Designing a nanobody against SUSD2

An aspartate sits on a strand of human Sushi domain-containing protein 2 (SUSD2), a negative charge amid tryptophan, methionine and leucine. All three binding loops of our starting nanobody, CDR1, CDR2 and CDR3, meet there. Every structure and binding outcome here is computed, not measured.

The target: RLASAFGDPHFVTFDGTNFTFNGRGEYVLLEAALTDLRVQARAQPGTMSNGTETRGTGLTAVAVQEGNSDVVEVRLANRTGGLEVLLNQEVLSFTEQSWMDLKGMFLSVAAGDRVSIMLASGAGLEVSVQGPFLSVSVLLPEKFLTHTHGLLGTLNNDPTDDFTLHSGRVLPPGTSPQELFLFGANWTVHNASSL

The starting nanobody: EVQLVESGGGLVQPGGSLRLSCAASGFTFSSYAMSWVRQAPGKGLEWIGRIYSGGSTSYNPSLKSLVTISRDNSKNTLYLQMNSLRAEDTATYYCAKGRWTFTSGTFEYTFDYWGQGTTVTVSS

The two are predicted to dock like this:
Amino acid sequence: RLASAFGDPHFVTFDGTNFTFNGRGEYVLLEAALTDLRVQARAQPGTMSNGTETRGTGLTAVAVQEGNSDVVEVRLANRTGGLEVLLNQEVLSFTEQSWMDLKGMFLSVAAGDRVSIMLASGAGLEVSVQGPFLSVSVLLPEKFLTHTHGLLGTLNNDPTDDFTLHSGRVLPPGTSPQELFLFGANWTVHNASSL
Amino acid sequence: EVQLVESGGGLVQPGGSLRLSCAASGFTFSSYAMSWVRQAPGKGLEWIGRIYSGGSTSYNPSLKSLVTISRDNSKNTLYLQMNSLRAEDTATYYCAKGRWTFTSGTFEYTFDYWGQGTTVTVSS
């Protein structure tokens, strides 16, 4: 099952729900207790080529950890374009290789602008550059069915509960724009939970 | 062709320390996780630990306090530091190369190449 986040930022949940949440800060894209999988993203204004900020926000970084795996962050590279990869908060160099066996994951880099991560659970992430922002895709194997939370929704073949809050409360179908903003803001990452 | 050559074994007194080396060639060493495994005389294989490409490690819990695995990617060399050695640490020590593989819908870590081993004897 595939979910994605791209643009300003636009989200497509695992069950196919589309929404836009123009937040600024760090957000939970996905949590799955089954494997202790956590995917977080940073949304902020982009920087145009002339150094000024964009008017809306989009994703500029994404981080992932599963269980006690290494922690990988992929972010927009300053000044050079493309992507920068951090491993346990230290910048990686790919001068000798385009892939690495990490603790709990396999990491590969293509053309300096696409990063792929395969986790031990079989979950996958792909991160690429899209204009001033990141495009993020998350692929989950079927064993995650009924086990996901966050901005990318619940994976249960029922899009009516994709707007599930931390409390477990479900915002109904036809939710107003104001309530969609509350859903997005509800999944804010606090400093103690930040990857 | 992949080659793994262990060295640094020998006789050591109880309580002593020893550092083993594994020289690697024939593959991009810096990309792969590397492991140490040992076999005491008459016993099965016992996994010691693994070091990943980024330097993170996983250890056999029963040995974690006794060993430290490190690597030098510029020299294509894997190391095993052993301290406070006891007679039960007498064994042949092997380095092994592994990789993550996707087999039958599961993502598994497997060993594909082994060295010939170096022998450590802990005796008075």
């Amino acid at each position: 099952r595939l979910a994605s986040a791209f643009g300003d930022p636009h989200f497509v949940t695992f069950d196919g729900t589309n929404f836009t949440f123009n937040g600024r800060g760090e957000y939970v894209l996905l949590e799955a207790a089954l494997t202790d999988l956590r995917v977080q993203a940073r949304a902020q204004p982009g920087t145009m080529s002339n150094g000024t900020e964009t008017r809306g926000t989009g994703l500029t970084a994404v981080a992932v950890q599963e269980g006690n795996s290494d922690v990988v962050e992929v972010r927009l590279a300053n000044r050079t374009g493309g992507l920068e990869v951090l491993l346990n908060q230290e910048v990686l160099s790919f001068t000798e290789q385009s892939w690495m066996d990490l603790k709990g994951m396999f990491l590969s880099v293509a053309a300096g602008d696409r990063v792929s991560i395969m986790l031990a659970s079989g979950a996958g992430l792909e991160v690429s550059v899209q204009g001033p922002f990141l495009s993020v895709s998350v692929l989950l194997p079927e064993k995650f069915l009924t086990h996901t939370h966050g901005l990318l929704g619940t994976l249960n073949n029922d899009p009516t509960d994709d707007f599930t809050l931390h409390s477990g409360r479900v915002l109904p179908p036809g939710t107003s724009p104001q309530e969609l903003f509350l859903f997005g803001a509800n999944w804010t990452v606090h400093n103690a939970s930040s990857l | 062709e992949v080659q793994l050559v262990e060295s640094g074994g020998g006789l050591v007194q109880p309580g002593g320390s020893l550092r083993l080396s594994c020289a690697a060639s024939g593959f991009t060493f810096s990309s792969y996780a590397m492991s140490w495994v040992r076999q005491a005389p008459g016993k099965g294989l016992e996994w010691i630990g693994r070091i990943y490409s980024g330097g993170s490690t996983s250890y056999n819990p029963s040995l974690k306090s006794l060993v430290t695995i490190s690597r030098d990617n510029s020299k294509n060399t894997l190391y095993l530091q052993m301290n406070s050695l006891r007679a039960e640490d007498t064994a042949t020590y092997y380095c092994a190369k592994g990789r993550w593989t996707f087999t039958s819908g599961t993502f598994e870590y497997t060993f594909d190449y082994w060295g010939q081993g170096t022998t450590v004897t802990v005796s008075s």

Numbering runs sequentially along each chain, not by an antibody scheme, making that target aspartate Asp101. Each design swaps nanobody residues in the template, the best design so far.

The first design puts lysine in place of Ser31 in CDR1 and valine in place of Ser53 in CDR2. Both serines make backbone hydrogen bonds with target Asp101. Is it true that predicted binding is unaffected? Yes, essentially, so the template stays. Lys31 reaches the target's Ser93, Gln97 and Met100, while Val53 only brushes the surface. Both bonds to Asp101 disappear, so gains and losses may cancel.

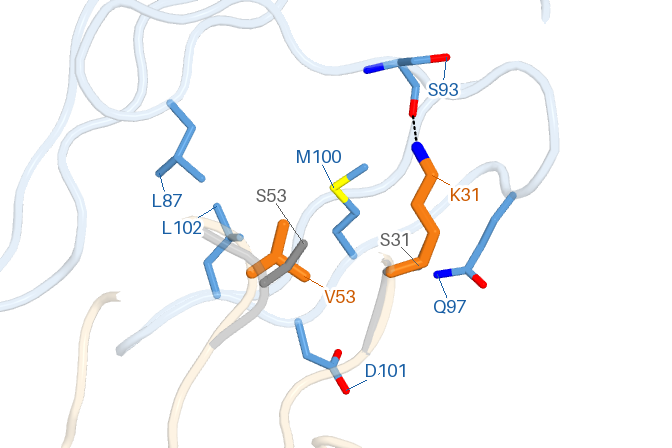
Lysine in place of Ser31 and valine in place of Ser53, with the old binder overlaid on the new pose, old side chains gray, new ones orange and target residues, including Ser93, Gln97 and Asp101, blue. In every panel, a dashed line is a polar contact in that particular model; the discussion ignores those that don't recur across predictions.

Nanobody Ser31 also rests against target Trp99, while Phe107 in CDR3 covers the target's Phe106, Met118, Leu119 and Ala120. What do asparagine in place of Ser31 and leucine in place of Phe107 do to the modelled interaction? They tighten it, and this becomes the template. Asn31 hydrogen-bonds to target Gln97. Leu107 trades target Phe106 for Met105 and adds a backbone bond with Ala120, perhaps because a smaller side chain lets the loop settle closer. Either swap could be responsible.

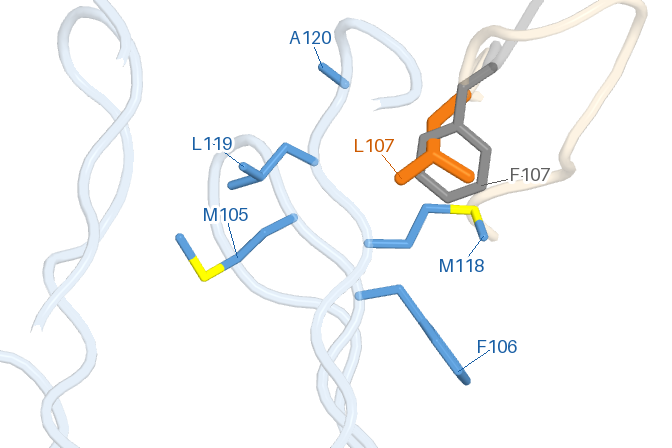
Leucine in place of Phe107, beside target Met105, Phe106, Met118, Leu119 and Ala120.

Next comes serine in place of Asn31, the partner of target Gln97, with tyrosine in place of Thr110, a CDR3 residue without a lasting contact. Will the nanobody engage more strongly? No, less strongly, the prediction says. Ser31 bonds to the target's Trp99 backbone instead of Gln97, neighbouring Ser30 loses its backbone bond to Gln97, and Tyr110 finds no partner. The weaker hold on Gln97 may be the cost.

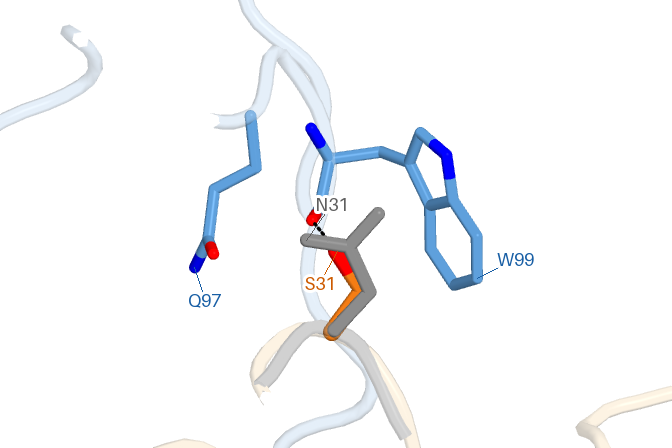
Serine in place of Asn31, near target Gln97 and Trp99.

Another design pairs serine in place of Asn31 with tyrosine in place of Ser58, a CDR2 residue that grazes target Lys103. Is it predicted to bind less well than the template? Yes, far less well. No reliable bound arrangement emerges, so there are no contacts to interpret. The bulky ring may fit poorly, but that is a guess.

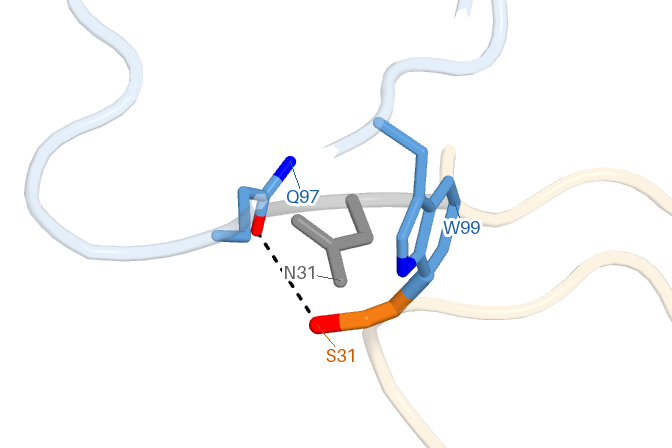
Target Gln97 and Trp99, with serine in place of the nanobody's Asn31.

Now serine in place of Asn31 comes with valine in place of Arg50, which sits in CDR2 with no stable hold on the target. Does the modelled complex tighten or loosen? It loosens. Position 31 again gives up target Gln97, and nanobody Thr57 loses a backbone bond to target Lys103. Val50 stays out of contact, so any effect it has is probably indirect.

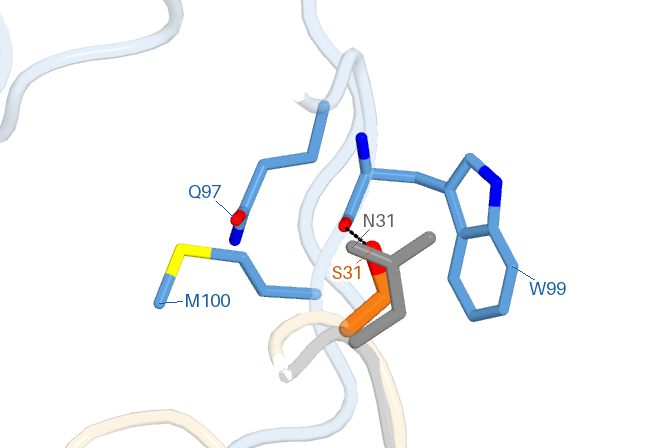
Serine in place of Asn31, beside target Gln97, Trp99 and Met100.

Gly98 in CDR3 lightly touches target Asp101. Is it true that threonine in place of Gly98, again with serine in place of Asn31, leaves binding unaffected? No, predicted binding drops, and the template stays. Besides the lost bonds to target Gln97, nanobody Tyr52 leaves target Asp101 and nanobody Trp100 loses its bond to target Leu102. A branched residue replacing glycine may distort the loop, though the swaps are not separated here.

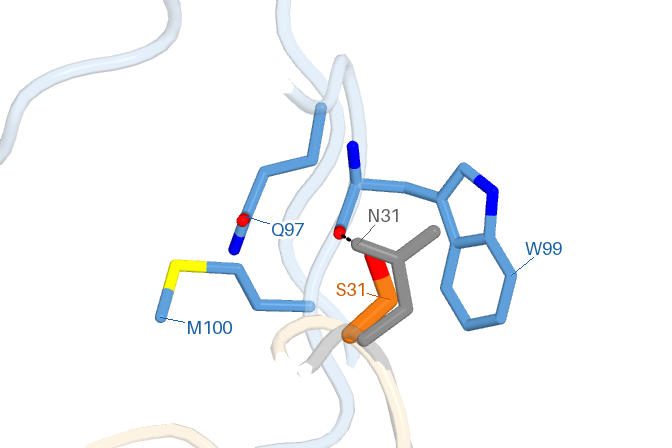
Target Gln97, Trp99 and Met100 around serine in place of the nanobody's Asn31.

A broader design puts lysine in place of Thr28, arginine in place of Ser30 and serine in place of Asn31 in CDR1, plus glycine in place of Ser104 and asparagine in place of Gly105 in CDR3. Ser30 and Asn31 bond to target Gln97, while the others touch little or nothing. What does this do to the predicted interaction? It tightens it slightly, and all five swaps enter the template. Arg30 forms a salt bridge with target Glu96 and lies against Gln97, which may make up for losing Asn31. Lys28 and Asn105 only skim the target.

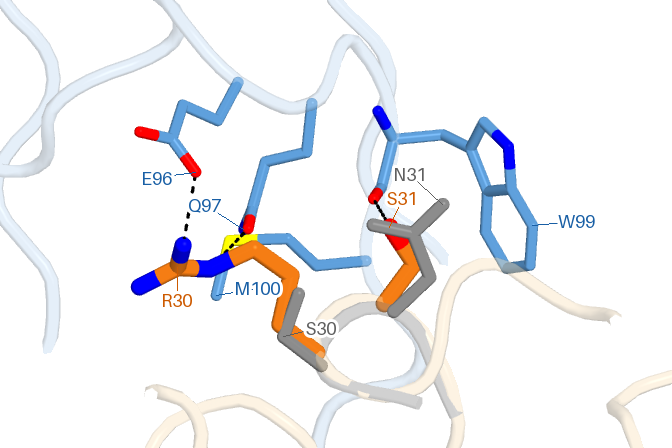
Arginine in place of Ser30 and serine in place of Asn31, with target Glu96, Gln97, Trp99 and Met100.

Trp100 in CDR3 lies against target Asp101 and Gly104 and hydrogen-bonds to the nearby backbone. Take tyrosine in place of Trp100, aspartate in place of Ser58 near target Lys103, and, away from the target, arginine in place of Thr101 and serine in place of Gly104. Will the nanobody engage more strongly? No, about as strongly in the model, so none is kept. Asp58 gains a salt bridge with target Lys103, and Tyr100 reaches the target's Met105 and Phe106. The contacts do not explain why these additions bring no gain.

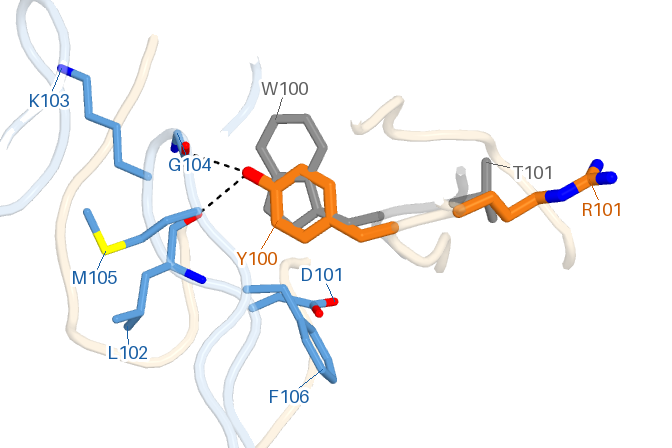
Tyrosine in place of Trp100 and arginine in place of Thr101, along target Asp101 through Phe106.

Consider threonine in place of Ser35 in CDR1, serine in place of Gly104 and glycine in place of Asn105. Only Asn105 meets the target, faintly, at Ser121, Gly122 and Pro141. Does this variant bind less well than the template? No, it is expected to bind just as well, and the template stands. Gly105 makes the same faint contacts, suggesting that the asparagine side chain adds little.

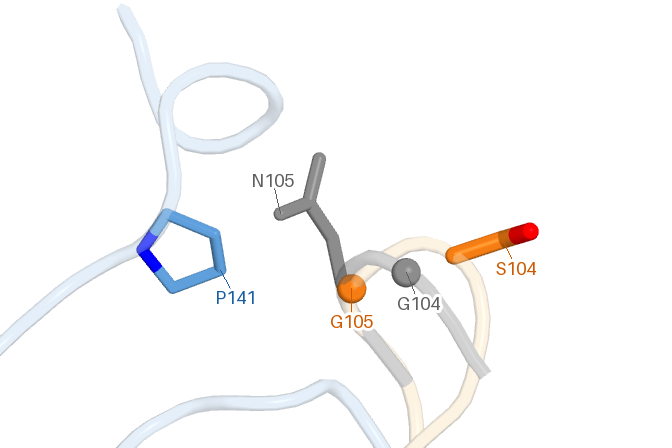
Glycine in place of Asn105 and serine in place of Gly104, with target Pro141.

Within CDR3, the next design has tyrosine in place of Trp100, valine in place of both Thr101 and Thr103, tryptophan in place of Phe102 and glycine in place of Asn105. Trp100 sits on target Asp101 and Phe102 on target Met118, while the rest make little or no contact. Does the computed complex tighten or loosen? It tightens slightly, giving a new template. Tyr100 spans the target's Asp101, Met105 and Phe106, and Trp102 covers target Met118 and Gly122. The nanobody's unchanged Tyr109 now hydrogen-bonds to target Asp101. Broader aromatic packing and that bond may help, but no single swap can take the credit.

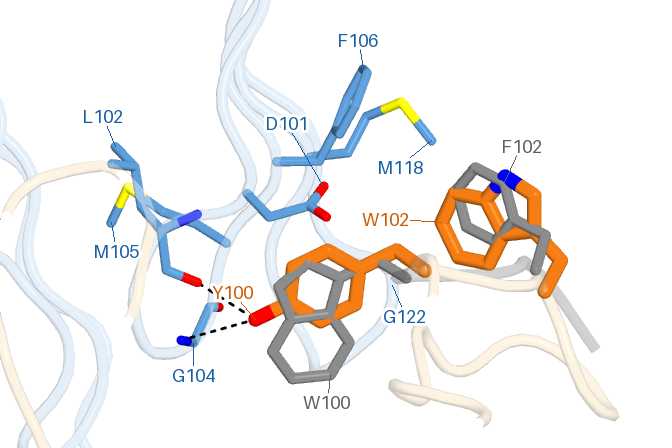
Tyrosine in place of Trp100 and tryptophan in place of Phe102, with target residues including Asp101, Met105, Phe106, Met118 and Gly122.

The nanobody's Val101, Val103 and Gly104 have no regular partners on the target. Is it true that threonine in place of both valines and serine in place of Gly104 leave predicted binding unaffected? Yes, essentially, and the template is retained. The new residues also stay clear, which suggests the valines contribute little to the preceding gain.

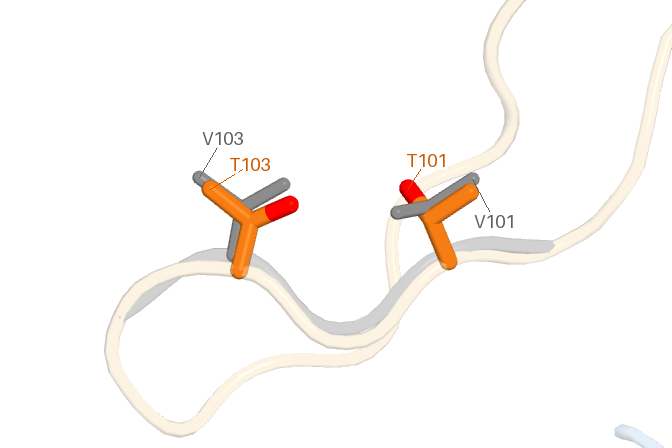
Threonine in place of Val101 and Val103, with no target residue close enough to draw.

Tyr52 in CDR2 lies across target Asp101, Leu102 and Lys103, and Tyr109 in CDR3 bonds to that same aspartate. What do glutamate in place of Tyr52 and arginine in place of Tyr109 do to the modelled interaction? They loosen it greatly, and the nanobody can no longer be placed with confidence. Losing both rings and bringing a negative charge near the aspartate are plausible causes, though either swap might dominate.

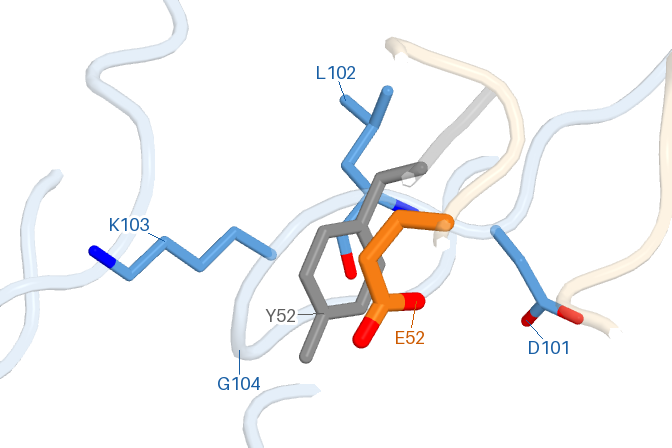
Glutamate in place of Tyr52, beside target Asp101, Leu102, Lys103 and Gly104.

Gly104 in CDR3 makes no persistent contact. Will serine in place of Gly104, on its own, let the nanobody engage more strongly? No, about as strongly by prediction, so glycine stays. The serine finds no partner either, and the position seems to accept both small residues.

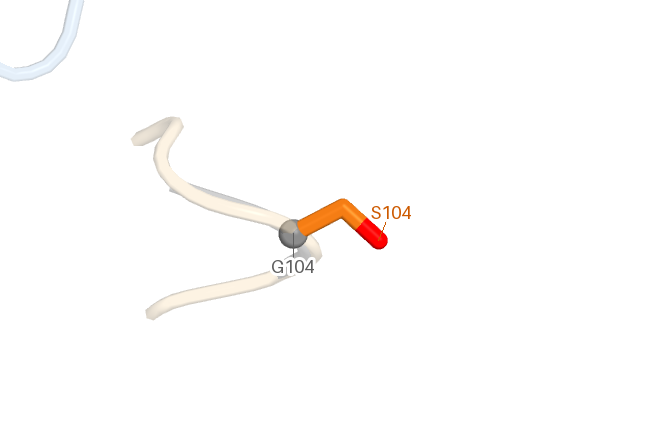
Serine in place of Gly104, with no target residue near enough to show.

Ser56 in CDR2 hydrogen-bonds to target Asp70 and Asn88, Trp102 covers target Met118 and Gly122, and Thr106 in CDR3 grazes target Ser121. With arginine in place of Ser56, tyrosine in place of Trp102 and serine in place of Thr106, is the design predicted to bind less well? Yes, less well. Arg56 gains a salt bridge with target Asp70, but Tyr102 misses target Gly122, and nanobody Arg30 loses target Glu96 and Gln97. The losses appear to outweigh the new charge pair.

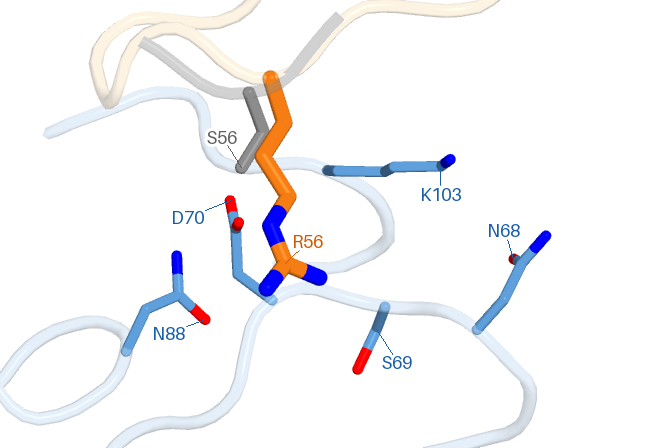
Arginine in place of Ser56, with target residues including Asp70, Asn88 and Lys103.

The best design overall is the template that introduced Trp102, and it is predicted to bind far better than the starting nanobody. It differs from the start by Lys28, Arg30, Tyr100, Val101, Trp102, Val103, Gly104 and Leu107.

Its sequence: EVQLVESGGGLVQPGGSLRLSCAASGFKFRSYAMSWVRQAPGKGLEWIGRIYSGGSTSYNPSLKSLVTISRDNSKNTLYLQMNSLRAEDTATYYCAKGRYVWVGGTLEYTFDYWGQGTTVTVSS

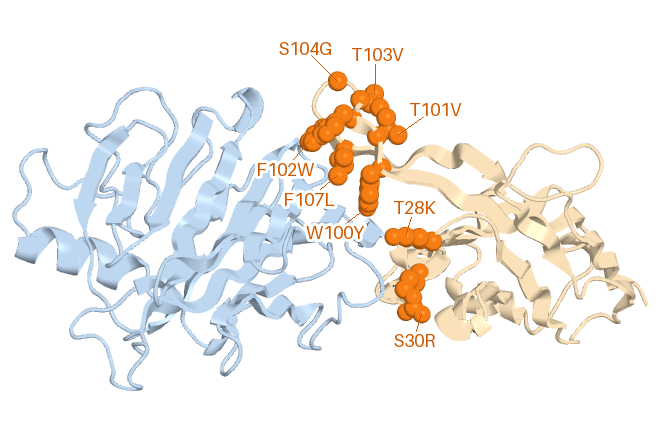
The whole final complex, with the target pale blue, the nanobody pale orange and side chains that differ from the start as orange spheres.

The predictions favor a binder that surrounds target Asp101 with neutral partners: backbone hydrogen bonds from Ser31 and Ser53, and tyrosine rings at 52, 100 and 109. They favor hydrophobic cover for the patch around target Met118, supplied by the binder's Trp102 and Leu107. At the edges, they favor arginine at 30 facing target Glu96 and Gln97, and a small hydrogen-bonding residue at 56 facing target Asp70 and Asn88. Binder positions 101, 103, 104 and 105 look tolerant.

Since most swaps come in groups, the warnings are tentative. The predictions argue most against replacing the binder's Tyr52 and Tyr109 with charged residues and against a bulky ring at 58. They also favor keeping its Arg50 and Gly98, and not trading established contacts for a new salt bridge.